# Mutations at the interface of a nanobody with an anti-sigma factor antagonist

The target was the anti-sigma factor antagonist from Saccharothrix.

Target sequence: MVDPVAGVTATITLHRSVSVVVVRGEVDAATVPVVHTALSAELDRHPRRLVVDLTGVEFIDPTGLRLLADTTQRGERSGTAVAVSASHLAVLRPMRLTGLDQAMTVRGSVDEAVTELLARRSG

Starting nanobody sequence: EVQLVESGGGLVQAGGSLRLFCAASGFTPPFILTAWLRQAPGKRREWVALINSRGETAYADSVKDRFTISRDNAKNTVSLQMNSLKPEDTAIYFCARLLPDLNVLWGQGTQVTVSS

Predicted structure:
């Protein structure tokens, strides 16, 4: 019997009318399918804006980083502006070293990420 | 099929040193990121050290100033020098690489045991 590893949850909510996928737990090869399913379901609705909320995530491995890169690329192709909220150094440091923090909008909170995405319609 | 192979693990007394190596079993393109991660019994997996293609590094606070991640001259081999080892460094150490095509390669892991 395979014992469950510390899990992940991915739930969809709204913040100031912007779609937010709230992720809690660890994002790694074992848990990425859960997060991928939630992100794909929301992207398939073609929202104008999407925040991937990682503020409740305390660990991300290279498989999780791949998922973030793929999500950004899918958003670009489908016209969805994507931002990430993250605050834990175990998430921010890998994003910096891979350059993902340069390739996508990263803010310290959901509200800041939403504010940034809402401001873009003027630019 | 290319795999990462870790080596250099083993048993060492507290205060001692070990050097881990991470090499590909065959050809790989240059990596975007190579990471050492570890998992101790009953604990979650954590980053230990990171290095990118430009040589920039980052370390977990618990190992900073004791561990050094580096690339060798070939650029396809990454090592982790572990000094001043403590019993709490006991864990399985894993090597992972993110490649430009976004594929991720993983090693099988190597055991490091630090006795008091």
């Amino acid at each position: 019997m395979v014992d469950p590893v510390a899990g992940v949850t991915a739930t969809i909510t709204l913040h100031r009318s912007v779609s937010v996928v709230v992720v809690r737990g660890e994002v790694d090869a074992a848990t990425v399918p859960v997060v991928h399913t939630a992100l794909s379901a929301e992207l398939d609705r073609h929202p104008r804006r999407l925040v991937v909320d990682l503020t409740g995530v305390e660990f991300i491995d290279p498989t999780g980083l791949r998922l973030l890169a793929d999500t950004t690329q899918r958003g670009e192709r489908s016209g969805t502006a994507v931002a990430v909220s993250a605050s834990h150094l175990a998430v921010l440091r890998p994003m910096r070293l891979t350059g993902l923090d340069q390739a996508m909008t990263v803010r310290g909170s959901v509200d800041e990420a939403v504010t940034e995405l809402l401001a873009r319609r003027s630019g | 099929e290319v795999q990462l192979v870790e080596s250099g693990g083993g048993l060492v007394q507290a205060g001692g040193s070990l050097r881990l190596f991470c090499a590909a079993s065959g050809f790989t393109p240059p990596f975007i990121l190579t990471a050492w991660l570890r998992q101790a019994p009953g604990k979650r997996r954590e980053w230990v050290a990171l290095i990118n293609s430009r040589g920039e590094t980052a370390y977990a606070d618990s190992v900073k100033d004791r561990f050094t991640i580096s690339r060798d001259n070939a650029k396809n081999t990454v090592s982790l020098q572990m000094n001043s080892l403590k019993p709490e460094d006991t864990a399985i150490y894993f090597c992972a690489r993110l490649l430009p095509d976004l594929n991720v390669l993983w090693g099988q892991g190597t055991q490091v045991t630090v006795s008091s």

All structures and outcomes described here were predicted computationally, and none was measured in an experiment.

## The CDR2 loop

The first mutant carried N52->F, replacing a binder asparagine that lay against target L97 and hydrogen-bonded to its backbone. Computed binding fell sharply, and the nanobody could not be placed reliably on the target. Phenylalanine cannot make that hydrogen bond and was probably too bulky for the site. The starting design was retained.

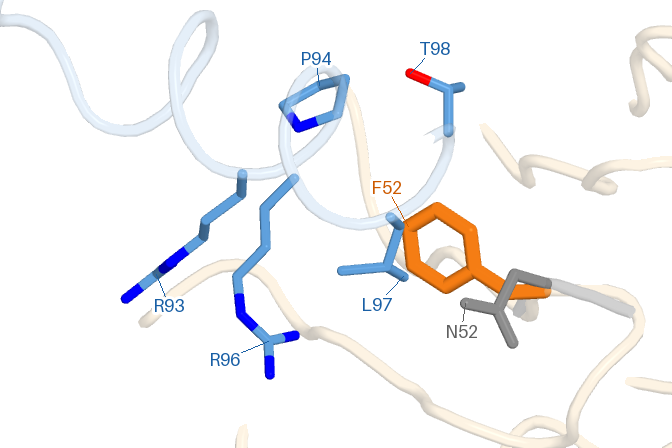
N52->F laid onto the earlier pose near target R93, P94, L97 and T98, with the old side chain gray, the new one orange and target residues blue. These views use one predicted model apiece and draw its polar contacts as dashes; only those that persist from model to model count as bonds in the text.

T57->Y enlarged a binder residue that only grazed target L97. Computed binding was essentially unchanged, and the mutation was not kept. The tyrosine also just grazed L97, suggesting that the added ring found little surface to cover.

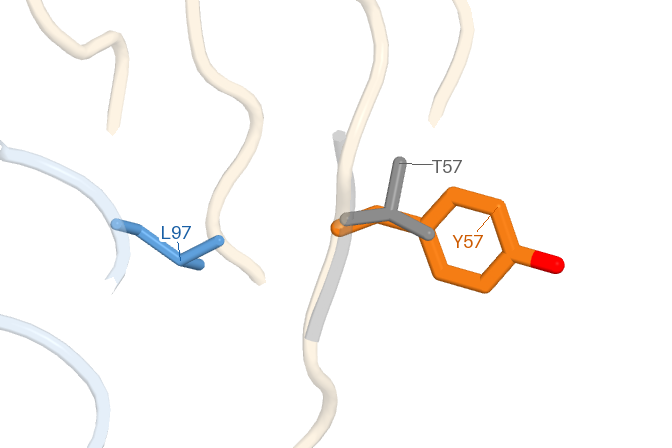
T57->Y beside target L97.

The next mutant combined L50->F with N103->D in CDR3. Binder L50 had rested on target P94 and L97, while N103 brushed target R66. Computed binding went down, so both were discarded. F50 additionally reached target R93, and D103 formed a salt bridge with R66. However, binder D61 lost its salt bridge to R93, and binder W47 its hydrogen bond to the backbone of target A90. These losses may have outweighed the gains.

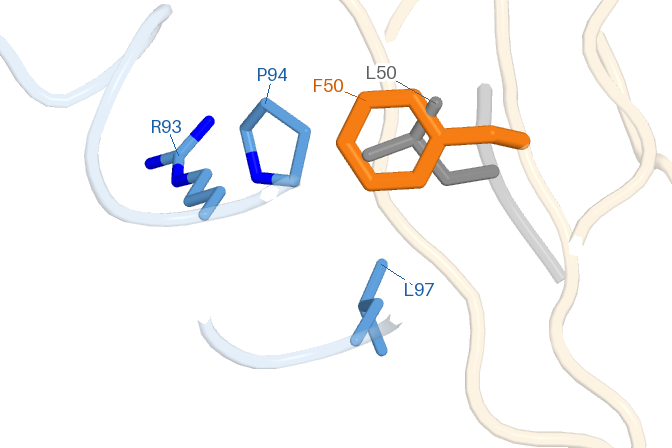
L50->F with target R93, P94 and L97.

N52->D and E56->L changed, respectively, the asparagine bonded to the backbone of target L97 and a glutamate that skimmed the same leucine. A large drop in computed binding ruled the pair out. The nanobody shifted, placing D52 against target P62 and near the like charge of target D61, which L56 also contacted. Aspartate lacks the hydrogen-bond donor of asparagine, a plausible cause, although the two mutations were not separated.

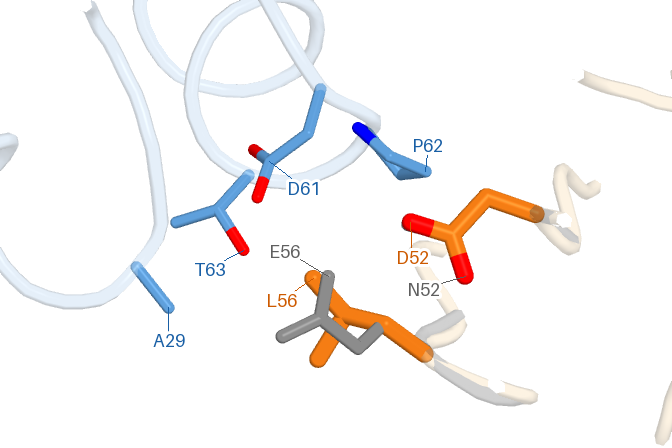
N52->D and E56->L near target D61, P62 and T63, with the old binder laid onto the new pose.

With T57->V, the threonine at the edge of target L97 became a nonpolar residue of similar size. Computed binding held level, and the starting design remained the best design so far. Valine made only glancing contact with target R96 and L97, again suggesting a peripheral position.

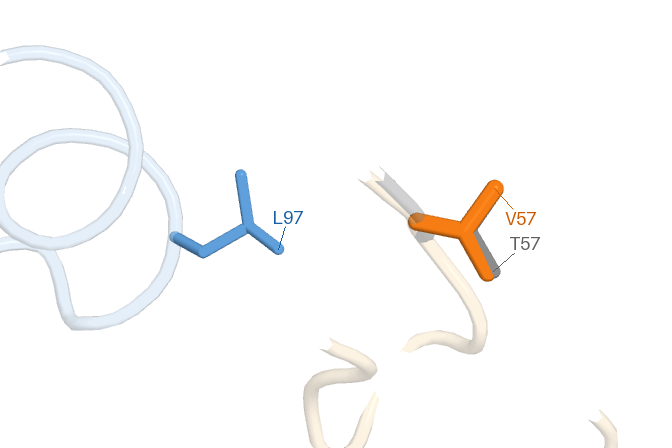
T57->V beside target L97.

## CDR1 and the neighbouring loops

In CDR1, I32->K replaced an isoleucine that sat against target T98. There was no appreciable change in computed binding, and the lysine was not adopted. It preserved the T98 contact, perhaps through the hydrocarbon part of its side chain.

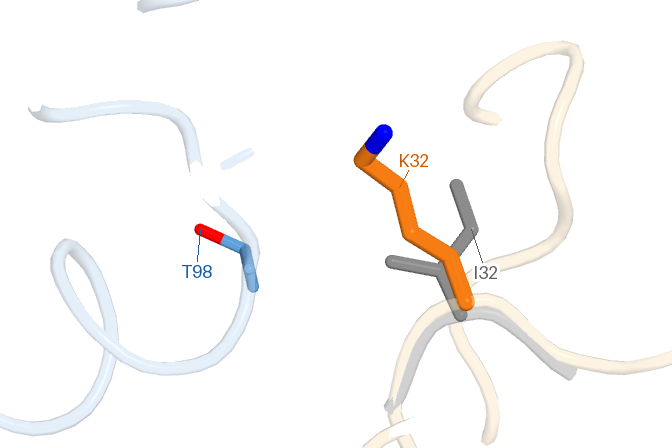
I32->K with target T98.

I32->L altered the same contact with target T98 and came with S53->G, at a CDR2 serine that had no consistent partner on the target. Computed binding went up, making this mutant the best design so far. L32 touched target L97 and T98 only lightly, and G53 made no stable contact, so the contacts did not explain the gain. Glycine may have eased the backbone next to binder N52, but neither mutation could be credited alone.

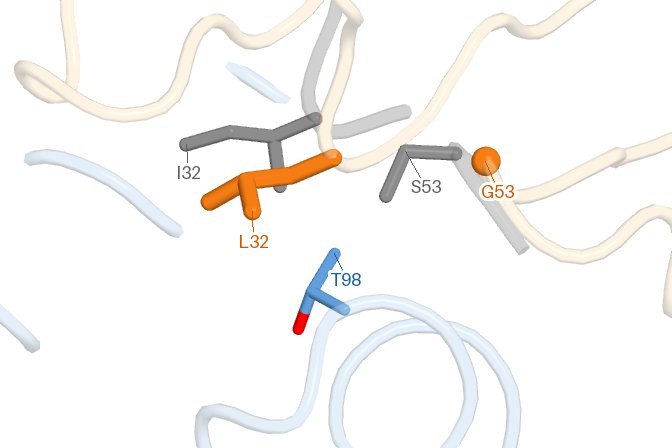
I32->L and S53->G with target T98.

On that background, P100->T replaced a CDR3 proline that made no lasting contact with the target. Computed binding rose, and the mutation was carried forward. The threonine did not engage the target either. Its effect was presumably indirect, since removing a proline frees the backbone and could let neighbouring residues settle better.

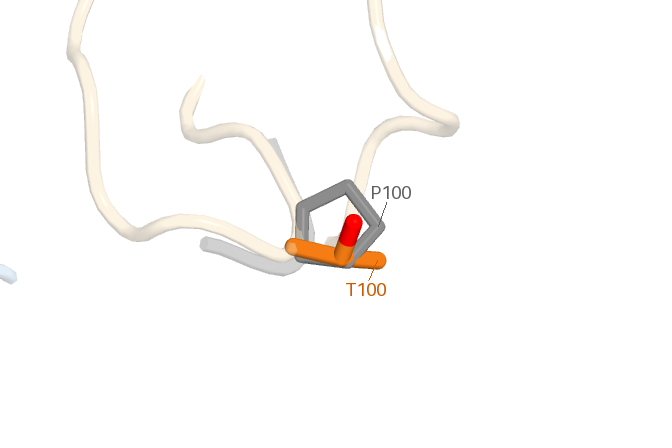
P100->T, with no target residue close enough to be drawn.

N52->Y and Y59->F altered two hydrogen-bonding CDR2 residues: N52 bonded to the backbone of target L97, and Y59 used its own backbone to bond to target R93. Computed binding dropped steeply, and neither was kept. In a shifted pose, Y52 lay on target P94, L97 and T98 without the hydrogen bond. Binder F59 had no stable contact, and binder L33 left L97 and T98. As with the earlier substitutions at position 52, losing the asparagine was the likely cause.

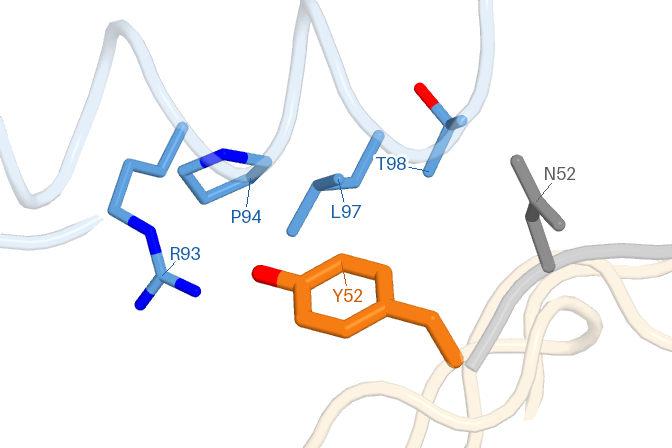
N52->Y with target R93, P94, L97 and T98.

Another mutant paired L32->Q with L98->W in CDR3. In the best design so far, binder L32 now rested on target T98, and binder L98 on target R66. The pair lowered computed binding greatly and was rejected. Q32 merely brushed target L97, whereas W98 spread over target P62, L65 and R66. The large ring may have displaced its neighbours, as binder A96 came away from P62, V104 left R66, and W106 lost a hydrogen bond to target T63.

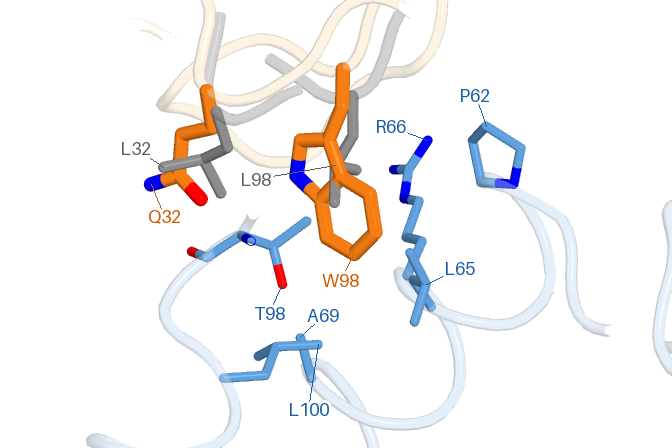
L98->W and L32->Q with target residues including P62, L65, R66 and T98.

L32->V and L33->R replaced adjacent binder leucines that both contacted target T98, with L33 also covering target L97. Computed binding went far down, and the leucines were retained. No dependable pose emerged. Forcing a long, charged arginine onto a largely nonpolar patch was a likely cause, although the valine may have contributed.

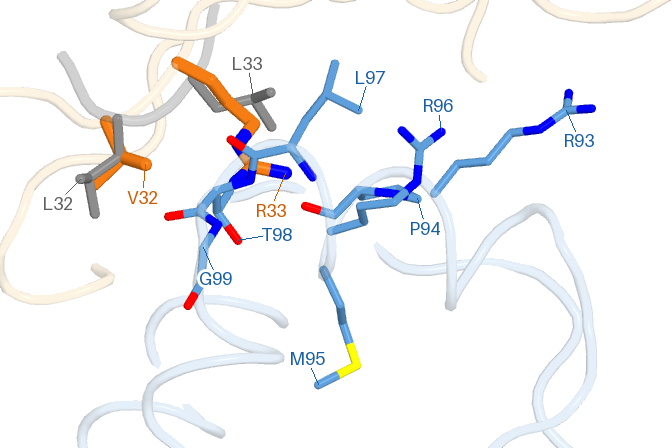
L33->R and L32->V laid onto the earlier pose, beside target residues R93 through G99.

## The loops along the two target helices

E56->D shortened the binder glutamate that skimmed target L97. It was accompanied by L102->I, at a CDR3 leucine that contacted target A69 and hydrogen-bonded through its backbone to target R66. Computed binding declined, and the pair was set aside. D56 still skimmed L97, but I102 exchanged its predecessor's interactions for contact with target D70. Branching nearer the backbone may have repositioned the loop, and a new hydrogen bond from binder N103 to R66 apparently did not compensate.

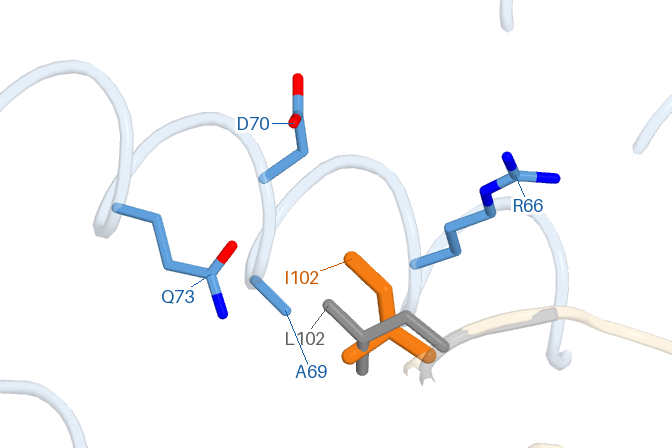
L102->I with target R66, A69, D70 and Q73.

L32->P substituted proline for the binder leucine lying against target T98. The result was a large fall in computed binding, so leucine stayed. Proline made no persistent target contact, and binder A96 separated from target P62. Because this position had tolerated lysine, the fall probably reflected proline's constraint on the CDR1 backbone more than a need for one particular side chain.

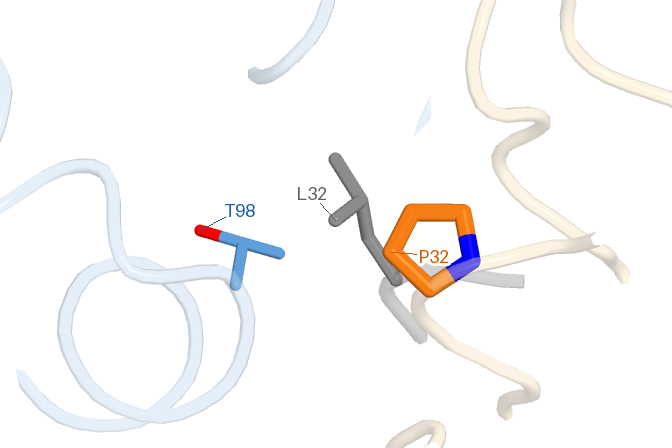
L32->P with target T98.

In CDR2, T57->V and A58->V changed a threonine that grazed target L97 and an alanine in closer contact with it. Computed binding stayed about where it was, and neither was adopted. V57 remained peripheral, while V58 reached target R93 as well as L97. Binder Y59 lost its backbone hydrogen bond to R93, which may have cancelled the added packing.

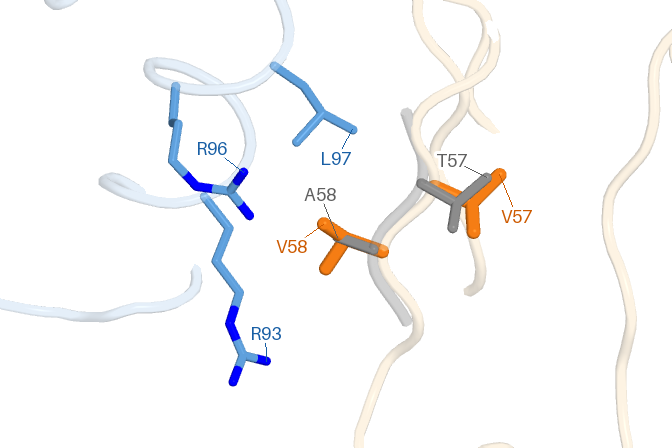
A58->V and T57->V with target R93, R96 and L97.

N103->Q and V104->K were made together in CDR3, where N103 lightly touched target R66 and V104 nestled against target P62 and R66. Computed binding decreased sharply, and the mutant was discarded. Q103 remained marginal, K104 contacted target T63 instead, and binder W106 lost its contact with P62. Lysine was probably ill suited to a compact site beside a positively charged arginine, though it was not tested alone.

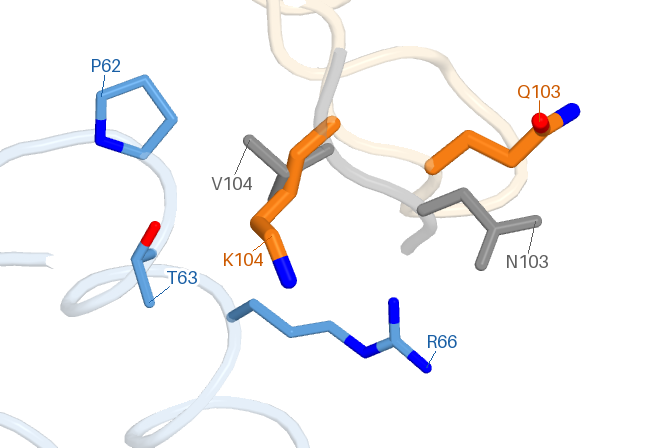
V104->K and N103->Q with target P62, T63 and R66.

L50->A and A58->L swapped a large and a small side chain in CDR2. L50 had covered target P94 and L97, and A58 had contacted L97. Computed binding went up, and both mutations were kept. A50 scarcely reached L97, while L58 lay against target R93 and L97. Binder Y59 retained its hydrogen bond to R93, although binder W47 lost its packing against target A90. Shrinking position 50 may have made room for the leucine at 58, but only the pair was tested.

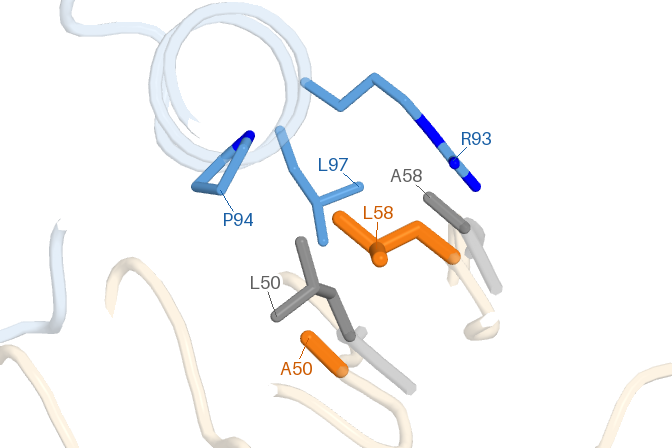
A58->L and L50->A with target R93, P94 and L97.

## The interface as a whole

The best design overall carried I32->L, L50->A, S53->G, A58->L and P100->T. Its computed binding was far above that of the starting nanobody, and its interface was predicted with confidence.

Final sequence: EVQLVESGGGLVQAGGSLRLFCAASGFTPPFLLTAWLRQAPGKRREWVAAINGRGETLYADSVKDRFTISRDNAKNTVSLQMNSLKPEDTAIYFCARLLTDLNVLWGQGTQVTVSS

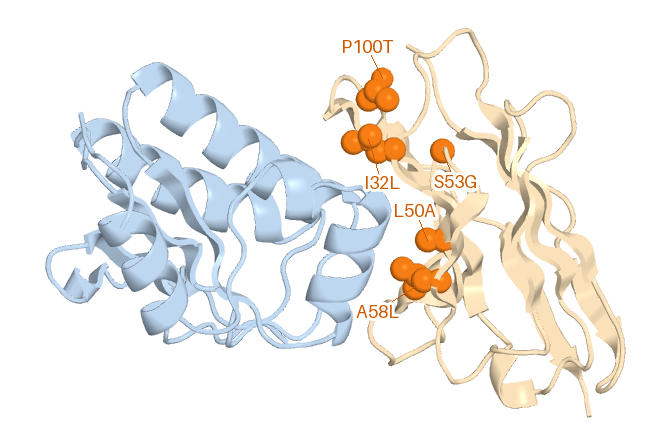
The final complex, with the target pale blue, the binder pale orange and the side chains that differ from the start shown as orange spheres.

The predictions favored a binder that covered two target patches with mostly nonpolar side chains, supported by hydrogen bonds. Around target R93, L97 and T98, this meant leucines at binder positions 33 and 58, the latter paired with alanine at 50, and the backbone bond from Y59. Asparagine at 52 was the clearest preference, since every mutant lacking it had much lower computed binding.

Around target P62, R66 and A69, the favored CDR3 kept its aliphatic A96, L102 and V104, while binder L98 finally rested on target T98. The framework also carried the modelled interface, although it was never mutated. Binder L37 and W47 covered target F59, W47 and W106 met target D61 and P62, and R44 formed a salt bridge with target E26.

Away from direct contact, the predictions favored threonine over proline at binder position 100, and glycine at 53 together with leucine at 32. They were indifferent to the substitutions tried at 57. They disfavored proline at 32 and, on the less certain evidence of paired mutations, positive charge at 33 or 104, aromatic bulk at 50 or 98, and isoleucine at 102.